Interviewer: What is the target?

Designer: A DUF86 domain-containing protein from Sulfobacillus, possibly just one domain of it. The site is mostly helical, with a hydrophobic patch and an acidic stretch.

Interviewer: The target sequence is: MMARPRAYLEQILQSLDRIASYAADGSRAFFESPLLQDGIVHNLELIGASVKELPADLLAGYPDIPWSSIARMRDRLAHHYLGLDLELVWEVVGHDLPPLKDAVVAMLRTMGQVPE

The starting nanobody, numbered sequentially rather than by an antibody scheme, is: QVKLEESGGGSVQAGGSLRLSCAASGHTSNIYLMGWFRQVPGKEREGVARIRRSDGRTWYADSVRDRFTISQDNAKNTVYLQMNSLKLEDTAIYYCTLKARIPGEIFPEREVWGQGTQVTVSS

Here is the predicted structure of the unmutated complex.
């Protein structure tokens, strides 16, 4: 069975939108709320899992996105049981996720124009 | 390749003030956090203060809260530690530190430390 990259892209976009919602009240709310922290971390893990399923030739069209590092996010986050760096998590949300969202939206638009 | 250069340490009587400076040079665009640790010989290093580069939010150890102030000048890639109402127990080597992203990676980080500057508080 061939991979279905559209479904994984939609899952990534949903997780990005949830993270944006959880981050909407700013860094103070994030650092003071284990619930927001857990919600953001969980959705980062889901993004990593979904990126692992995307075909390499699709990713090659967006070389400025660190796809292999994103694909490893679940393993990286799971292995920080005793020392998760919340400052780095917040930095990732603000710095790395917006370009990822732009790329995912662009991929989805391209697939809508030329259905597979 | 980021370097830290500290200055401003020295000797002061209890109740006095000092201002430490720490300038980052090199590839500074990936710095997201700067701060200060201190170490009394024979004891573990302890965090003193830190500042997030993007929004200027600060954190302080309880032992220095309301006496020390961290600030930044992002145009100069420099952070400052204003130390007021100094006590004998503030005597330590003060290290400037930073954390930076590694280009092309998510979640890897580079931590850089200065060489340290001595602060000595006497009665």
């Amino acid at each position: 069975m061939m991979a279905r990259p559209r479904a994984y892209l939609e899952q990534i976009l949903q997780s990005l939108d949830r993270i944006a919602s959880y981050a909407a009240d700013g860094s103070r709310a994030f650092f003071e709320s284990p619930l927001l922290q857990d919600g953001i971390v969980h959705n980062l893990e889901l993004i990593g899992a979904s990126v692992k399923e995307l075909p390499a030739d699709l990713l090659a069209g967006y070389p400025d996105i660190p796809w292999s590092s994103i694909a490893r996010m679940r393993d990286r986050l799971a292995h920080h049981y005793l020392g998760l760096d919340l400052e780095l998590v917040w930095e990732v949300v603000g710095h790395d996720l917006p370009p990822l969202k732009d790329a995912v939206v662009a991929m989805l638009r391209t697939m809508g124009q030329v259905p597979e | 390749q980021v370097k830290l250069e500290e200055s401003g340490g020295g000797s002061v009587q209890a109740g006095g003030s000092l201002r430490l400076s720490c300038a980052a040079s090199g590839h500074t665009s990936n710095i997201y956090l700067m701060g200060w640790f201190r170490q009394v010989p024979g004891k573990e290093r302890e965090g003193v203060a830190r500042i997030r580069r993007s929004d200027g939010r600060t954190w302080y150890a309880d032992s220095v809260r309301d006496r020390f102030t961290i600030s930044q000048d992002n145009a100069k890639n420099t952070v400052y530690l204003q130390m007021n109402s100094l006590k004998l127990e503030d005597t330590a080597i003060y290290y400037c530190t930073l954390k930076a992203r590694i280009p092309g990676e998510i979640f890897p980080e580079r931590e850089v430390w200065g060489q340290g500057t001595q602060v000595t508080v006497s009665s």

What is our evidence?

Designer: Every structure and binding effect here is computed, and none is measured. Each candidate mutates the template, the best nanobody so far, and is compared with it.

Interviewer: Take p.Gly104Asp with p.Phe107Val in CDR3. Gly104 grazes target Pro66 and Ser69, while Phe107 rests against Met73, Leu77, Leu88, Val89 and Val92.

Designer: The pair is predicted to be very harmful. No reliable pose emerges. Valine may underfill the hydrophobic patch, but aspartate could also be responsible.

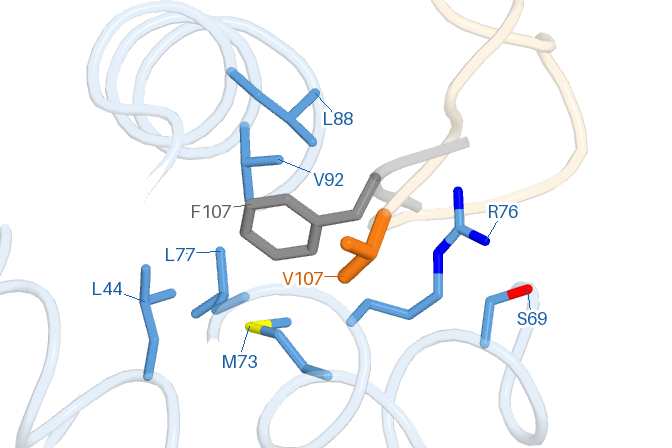
p.Phe107Val near target Met73, Leu77 and Val92, with the old side chain gray, the new orange and target residues blue. Each close-up shows one of several predicted models, with close polar atoms joined by dashes; the description keeps to bonds found in a majority of the models.

Interviewer: What about p.Arg52Ser in CDR2? Arg52 hydrogen-bonds to target Ser27, touches Phe31 and Trp90, and salt-bridges Glu87.

Designer: It is predicted to be harmless, with no gain, so the template stays. Serine only brushes Glu87, but binder Arg57 takes over the salt bridge, perhaps compensating.

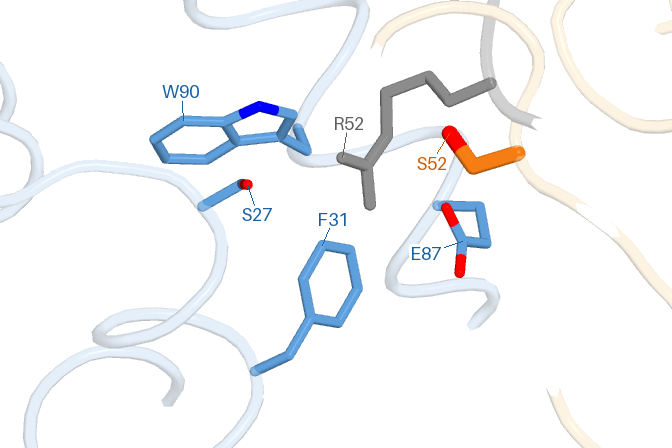
p.Arg52Ser with target Ser27, Phe31, Glu87 and Trp90.

Interviewer: And p.Asp55Tyr, also in CDR2? Asp55 hydrogen-bonds to target Ser27.

Designer: That candidate underperforms badly in silico and has no dependable placement. A small polar side chain may suit this spot better than a ring.

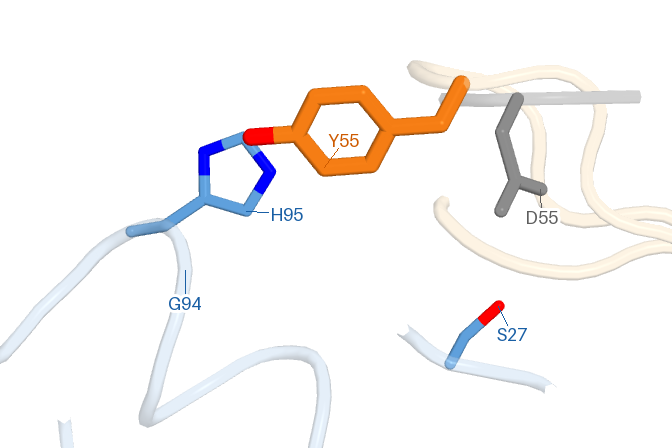
p.Asp55Tyr with target Ser27, Gly94 and His95.

Interviewer: Consider p.Phe107Leu with p.Pro108Lys. Phe107 covers the hydrophobic patch, and Pro108 touches target Arg76.

Designer: This is a better predicted binder and becomes the template. Leu107 keeps most of the patch and reaches Arg76, which Lys108 touches despite their like charges. Binder Glu105 gains a salt bridge to Arg76, and the Ile106 backbone a hydrogen bond. The loop may settle better, though neither mutation can be credited alone.

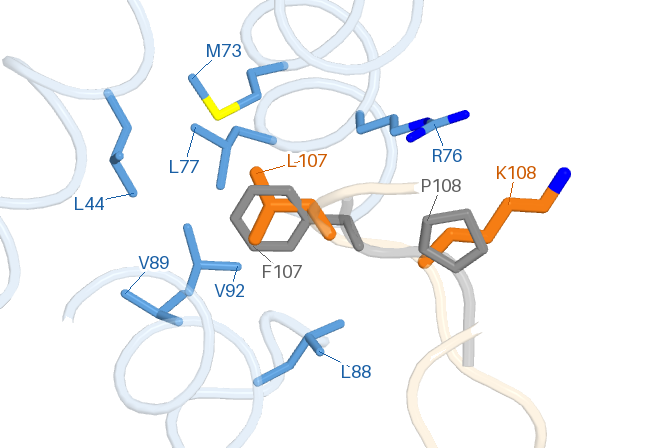
p.Phe107Leu and p.Pro108Lys with target Met73, Arg76, Leu77 and Val92.

Interviewer: How about p.Tyr32Arg in CDR1 with p.Lys108Pro? Tyr32 hydrogen-bonds to target Asp85 and lies against Glu87, Leu88 and Glu91. Lys108 touches Arg76.

Designer: Together they are predicted to be strongly harmful. Arg32 salt-bridges Asp85 but leaves Glu87, while Pro108 still meets Arg76. Binder Arg52 loses Ser27 and Phe31, suggesting a disturbance that either mutation could cause.

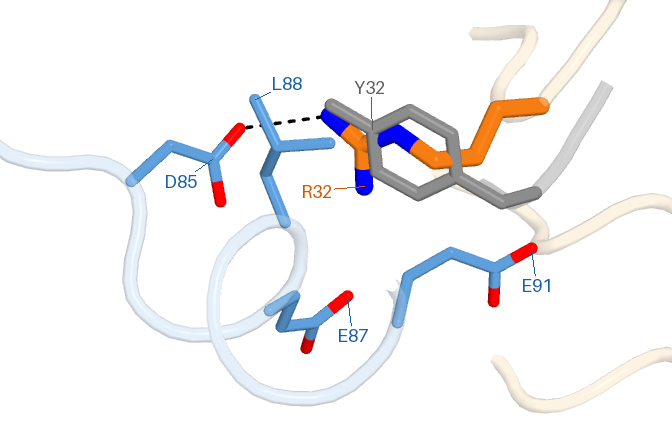
p.Tyr32Arg with target Asp85, Glu87, Leu88 and Glu91.

Interviewer: What does p.Asp55Leu do? In this template, Asp55 only skims target Ser27.

Designer: It gives a much poorer predicted binder. Leucine makes no lasting contact, and binder Arg57 slips off target Arg28. Such modest losses hardly explain the drop.

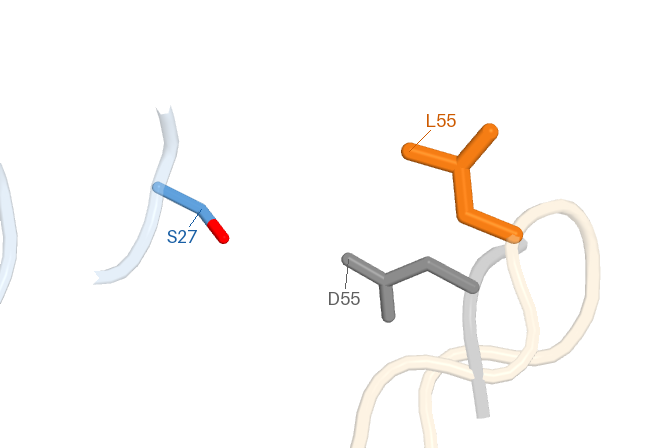
p.Asp55Leu with target Ser27.

Interviewer: And p.Leu33Arg in CDR1? Leu33 leans on target Glu87.

Designer: It outperforms in silico, so Arg33 joins the template. It salt-bridges both Asp85 and Glu87, although binder Lys99 loses Asp85. A positive charge plausibly suits this acidic stretch better than a hydrocarbon.

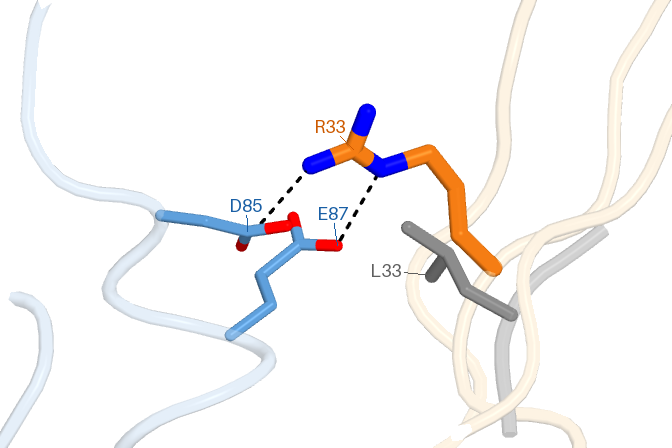
p.Leu33Arg with target Asp85 and Glu87.

Interviewer: Take p.Tyr32Pro with p.Leu107Phe. Tyr32 spans the acidic stretch, and Leu107 sits on the hydrophobic patch.

Designer: The candidate falls far behind in silico, without a trustworthy pose. Phenylalanine is accommodated in the starting design, so I suspect proline, which removes the aromatic ring and constrains the backbone.

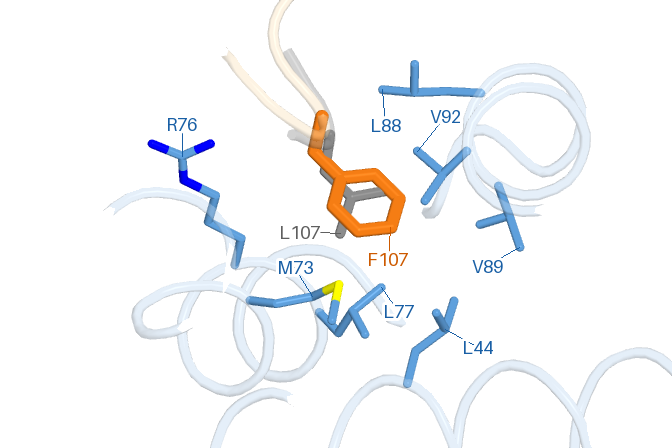
p.Leu107Phe with target Met73, Arg76, Leu77 and Val92.

Interviewer: What about p.Tyr32Lys alone? The tyrosine contacts target Asp85, Glu87, Leu88 and Glu91.

Designer: That is predicted to be very harmful. Lysine salt-bridges Glu91 but abandons the others, and binder Arg33 loses Glu87. Complementary charge apparently cannot replace the ring's broad coverage.

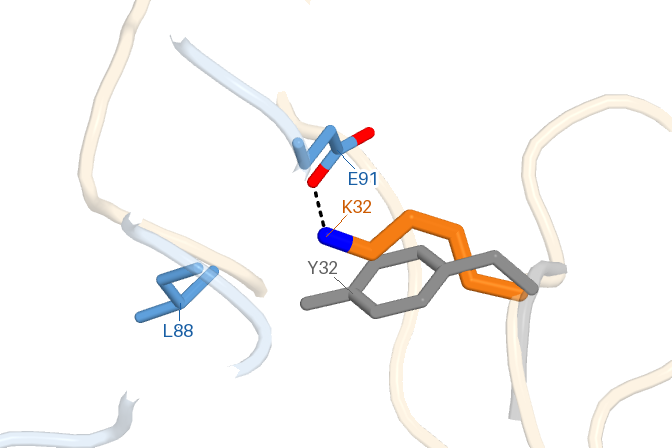
p.Tyr32Lys with target Leu88 and Glu91, the old binder laid onto the new pose.

Interviewer: And p.Tyr32Phe with p.Arg57Gln? Tyr32 hydrogen-bonds to target Asp85, while CDR2's Arg57 sits near the like-charged Arg28.

Designer: This is a poorer predicted binder. Phe32 keeps Glu87, Leu88 and Glu91 but loses Asp85, and Gln57 scarcely reaches Arg28. The missing hydroxyl may matter, though the mutations are not separated.

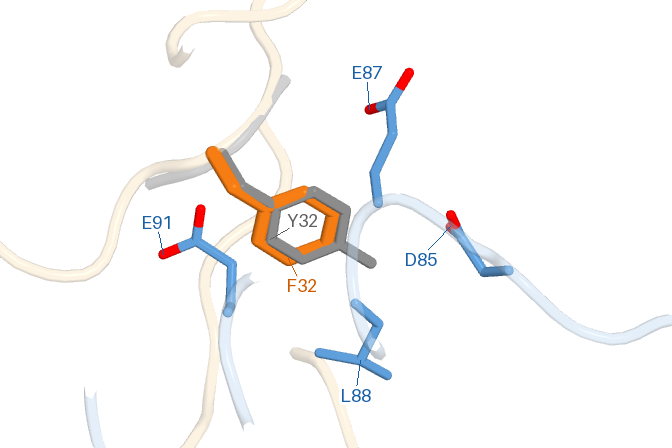
p.Tyr32Phe with target Asp85, Glu87, Leu88 and Glu91.

Interviewer: Consider p.Ser54Gly with p.Glu109Ala. CDR2's Ser54 brushes target Ser27, Phe31, Trp90 and Glu91. CDR3's Glu109 touches Leu88, near the like-charged Asp85.

Designer: They are predicted to be harmless but no help, leaving the template unchanged. Gly54 has no persistent partner, and Ala109 keeps Leu88. Binder Lys99 regains Asp85, and Arg101 trades Asp96 for Glu91. Any gains and losses seem to balance.

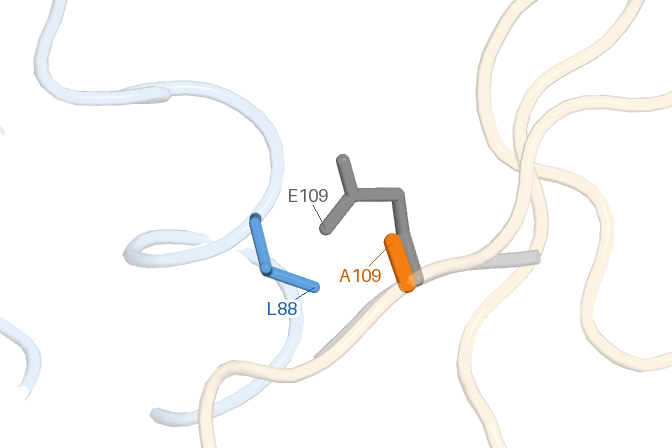
p.Glu109Ala with target Leu88.

Interviewer: How about p.Ile106Asn with p.Leu107Gln? Both old residues cover target Met73 and Val92, with Ile106 also reaching Pro66 and Ile70.

Designer: The pair underperforms severely in silico, and its placement is uncertain. Polar amides probably make poor partners for this greasy surface.

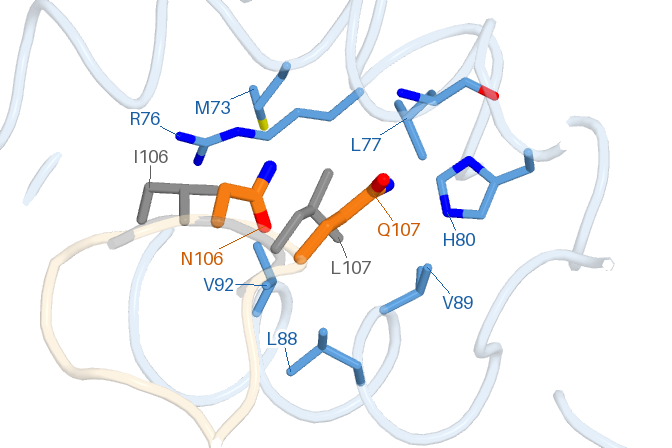
p.Ile106Asn and p.Leu107Gln laid onto the template's pose, with target Met73, Leu77 and Val92.

Interviewer: And p.Tyr32Ile with p.Asp55Gln? Tyr32 lies along the acidic stretch, and Asp55 now has a backbone hydrogen bond with target Arg28.

Designer: The result is a far poorer predicted binder, with no convincing pose. Both positions have proved sensitive in the predictions, so either could be responsible.

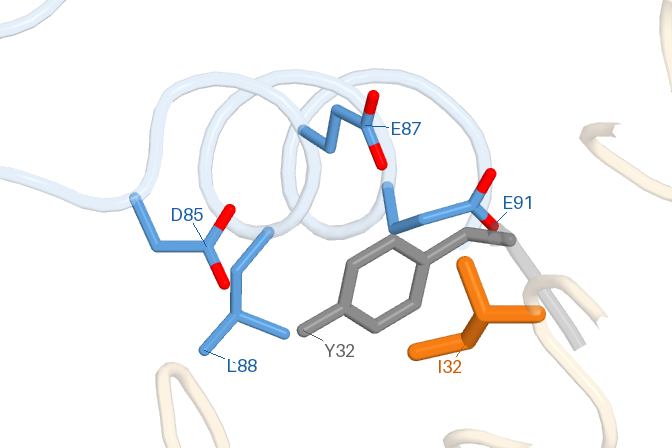
p.Tyr32Ile with target Asp85, Glu87, Leu88 and Glu91.

Interviewer: What about p.Arg52Tyr? Arg52 now touches target Phe31 and salt-bridges Glu87.

Designer: It is predicted to be harmful. Tyrosine touches only Glu87. Binder Arg57 picks up Phe31 and Glu87, but Arg33 loses its salt bridges, so the ring may disrupt its neighbours.

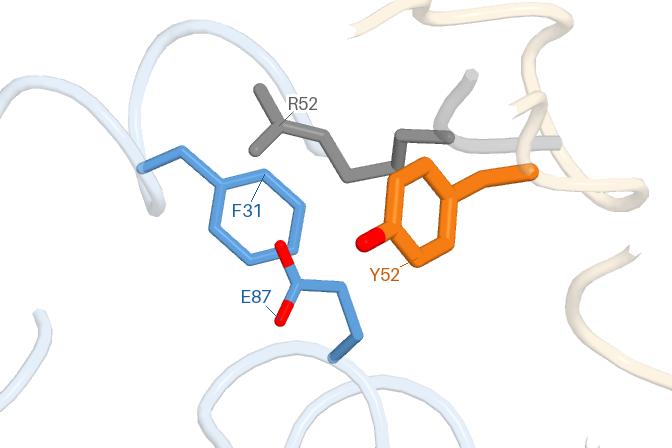
p.Arg52Tyr with target Phe31 and Glu87.

Interviewer: Take p.Tyr32Arg with p.Arg101Gln. Tyr32 covers target Leu88 and the nearby acids. CDR3's Arg101 touches Glu91 and His95 and salt-bridges Asp96.

Designer: This underperforms heavily in silico. Arg32 shifts to Glu91 and His95, Gln101 just grazes Asp96, and binder Arg33 swaps its salt bridges for Glu91. The interface appears to slide, perhaps for want of the tyrosine, Arg101 or both.

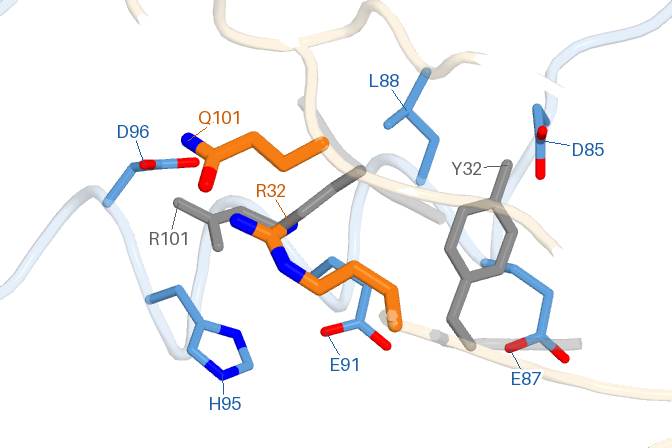
p.Tyr32Arg and p.Arg101Gln with target Asp85, Glu91, His95 and Asp96.

Interviewer: And p.Arg52Leu with p.Arg57Tyr? Arg52 meets target Phe31 and Glu87, and Arg57 remains near Arg28.

Designer: The combination is predicted to be helpful and becomes the template. Leu52 touches Phe31 and Glu87, Tyr57 lies against Arg28 and Phe31, and binder Arg50 reaches Glu87. Covering Phe31 while removing a repulsion may outweigh lost salt bridges, though the credit cannot be divided.

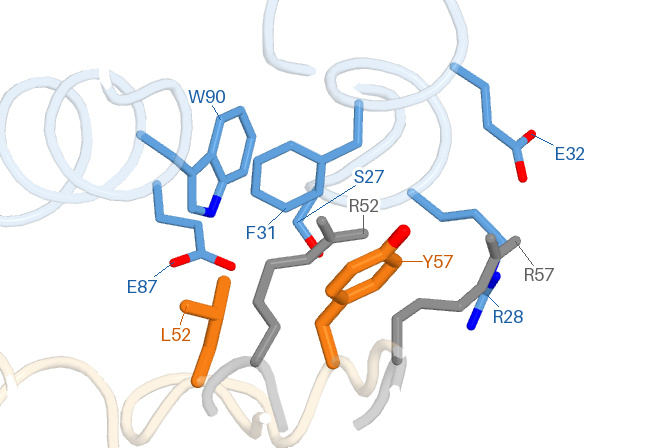
p.Arg52Leu and p.Arg57Tyr with target Arg28, Phe31 and Glu87.

Interviewer: Consider p.Tyr32Ile with p.Leu52Trp. Tyr32 touches target Glu87, Leu88 and Glu91, while Leu52 touches Phe31 and Glu87.

Designer: That makes a much poorer predicted binder. Trp52 keeps leucine's partners, but Ile32 retains only Glu91, and binder Arg50 leaves Glu87. Lost tyrosine coverage is a likely cause, possibly alongside tryptophan's bulk.

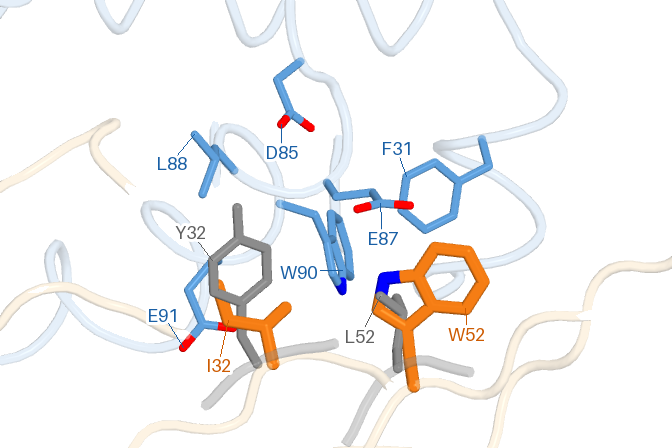
p.Tyr32Ile and p.Leu52Trp with target Phe31, Glu87, Leu88 and Glu91.

Interviewer: What about p.Leu52Thr, at that same contact with target Phe31 and Glu87?

Designer: It underperforms in silico. Threonine hardly reaches either, and binder Arg50 loses Glu87. Serine was tolerated earlier, perhaps because Arg57 could compensate, whereas this template seems to need leucine's reach.

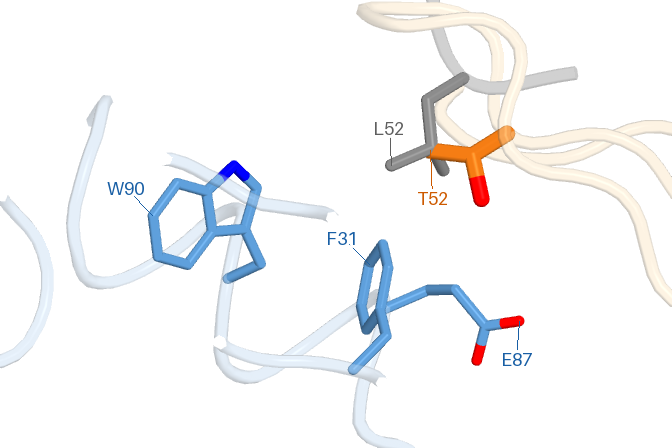
p.Leu52Thr with target Phe31, Glu87 and Trp90.

Interviewer: Which design leads overall?

Designer: The one carrying p.Leu33Arg, p.Arg52Leu, p.Arg57Tyr, p.Phe107Leu and p.Pro108Lys. It is a far better predicted binder than the start, with a confidently modelled interface.

Its sequence is: QVKLEESGGGSVQAGGSLRLSCAASGHTSNIYRMGWFRQVPGKEREGVARILRSDGYTWYADSVRDRFTISQDNAKNTVYLQMNSLKLEDTAIYYCTLKARIPGEILKEREVWGQGTQVTVSS

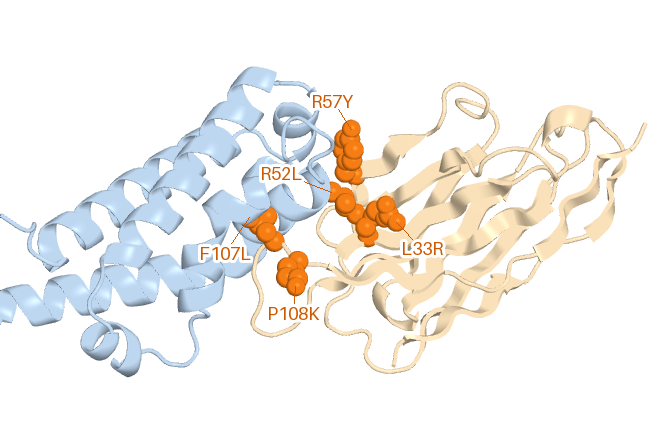
The final complex, with the target pale blue, the binder pale orange and side chains differing from the start as orange spheres.

Interviewer: So what does this target want?

Designer: The predictions favor hydrophobic binder residues, Ile106 and Leu107, over target Met73 and Val92. Beside them, binder Glu105 pairs with target Arg72 and Arg76, and Lys108 accompanies Leu107. Along the target's Asp85, Glu87 and Glu91, they favor Tyr32 surrounded by positive binder residues Arg33, Arg50, Lys99 and Arg101. Around target Phe31 and Ser27, they favor binder Leu52 with Tyr57, and the small polar Asp55.

They disfavor polar replacements at 106 and 107 together, bulky or greasy residues at 55, and tyrosine or threonine at 52. Every candidate lacking Tyr32 is a poorer predicted binder, even when it gains a salt bridge.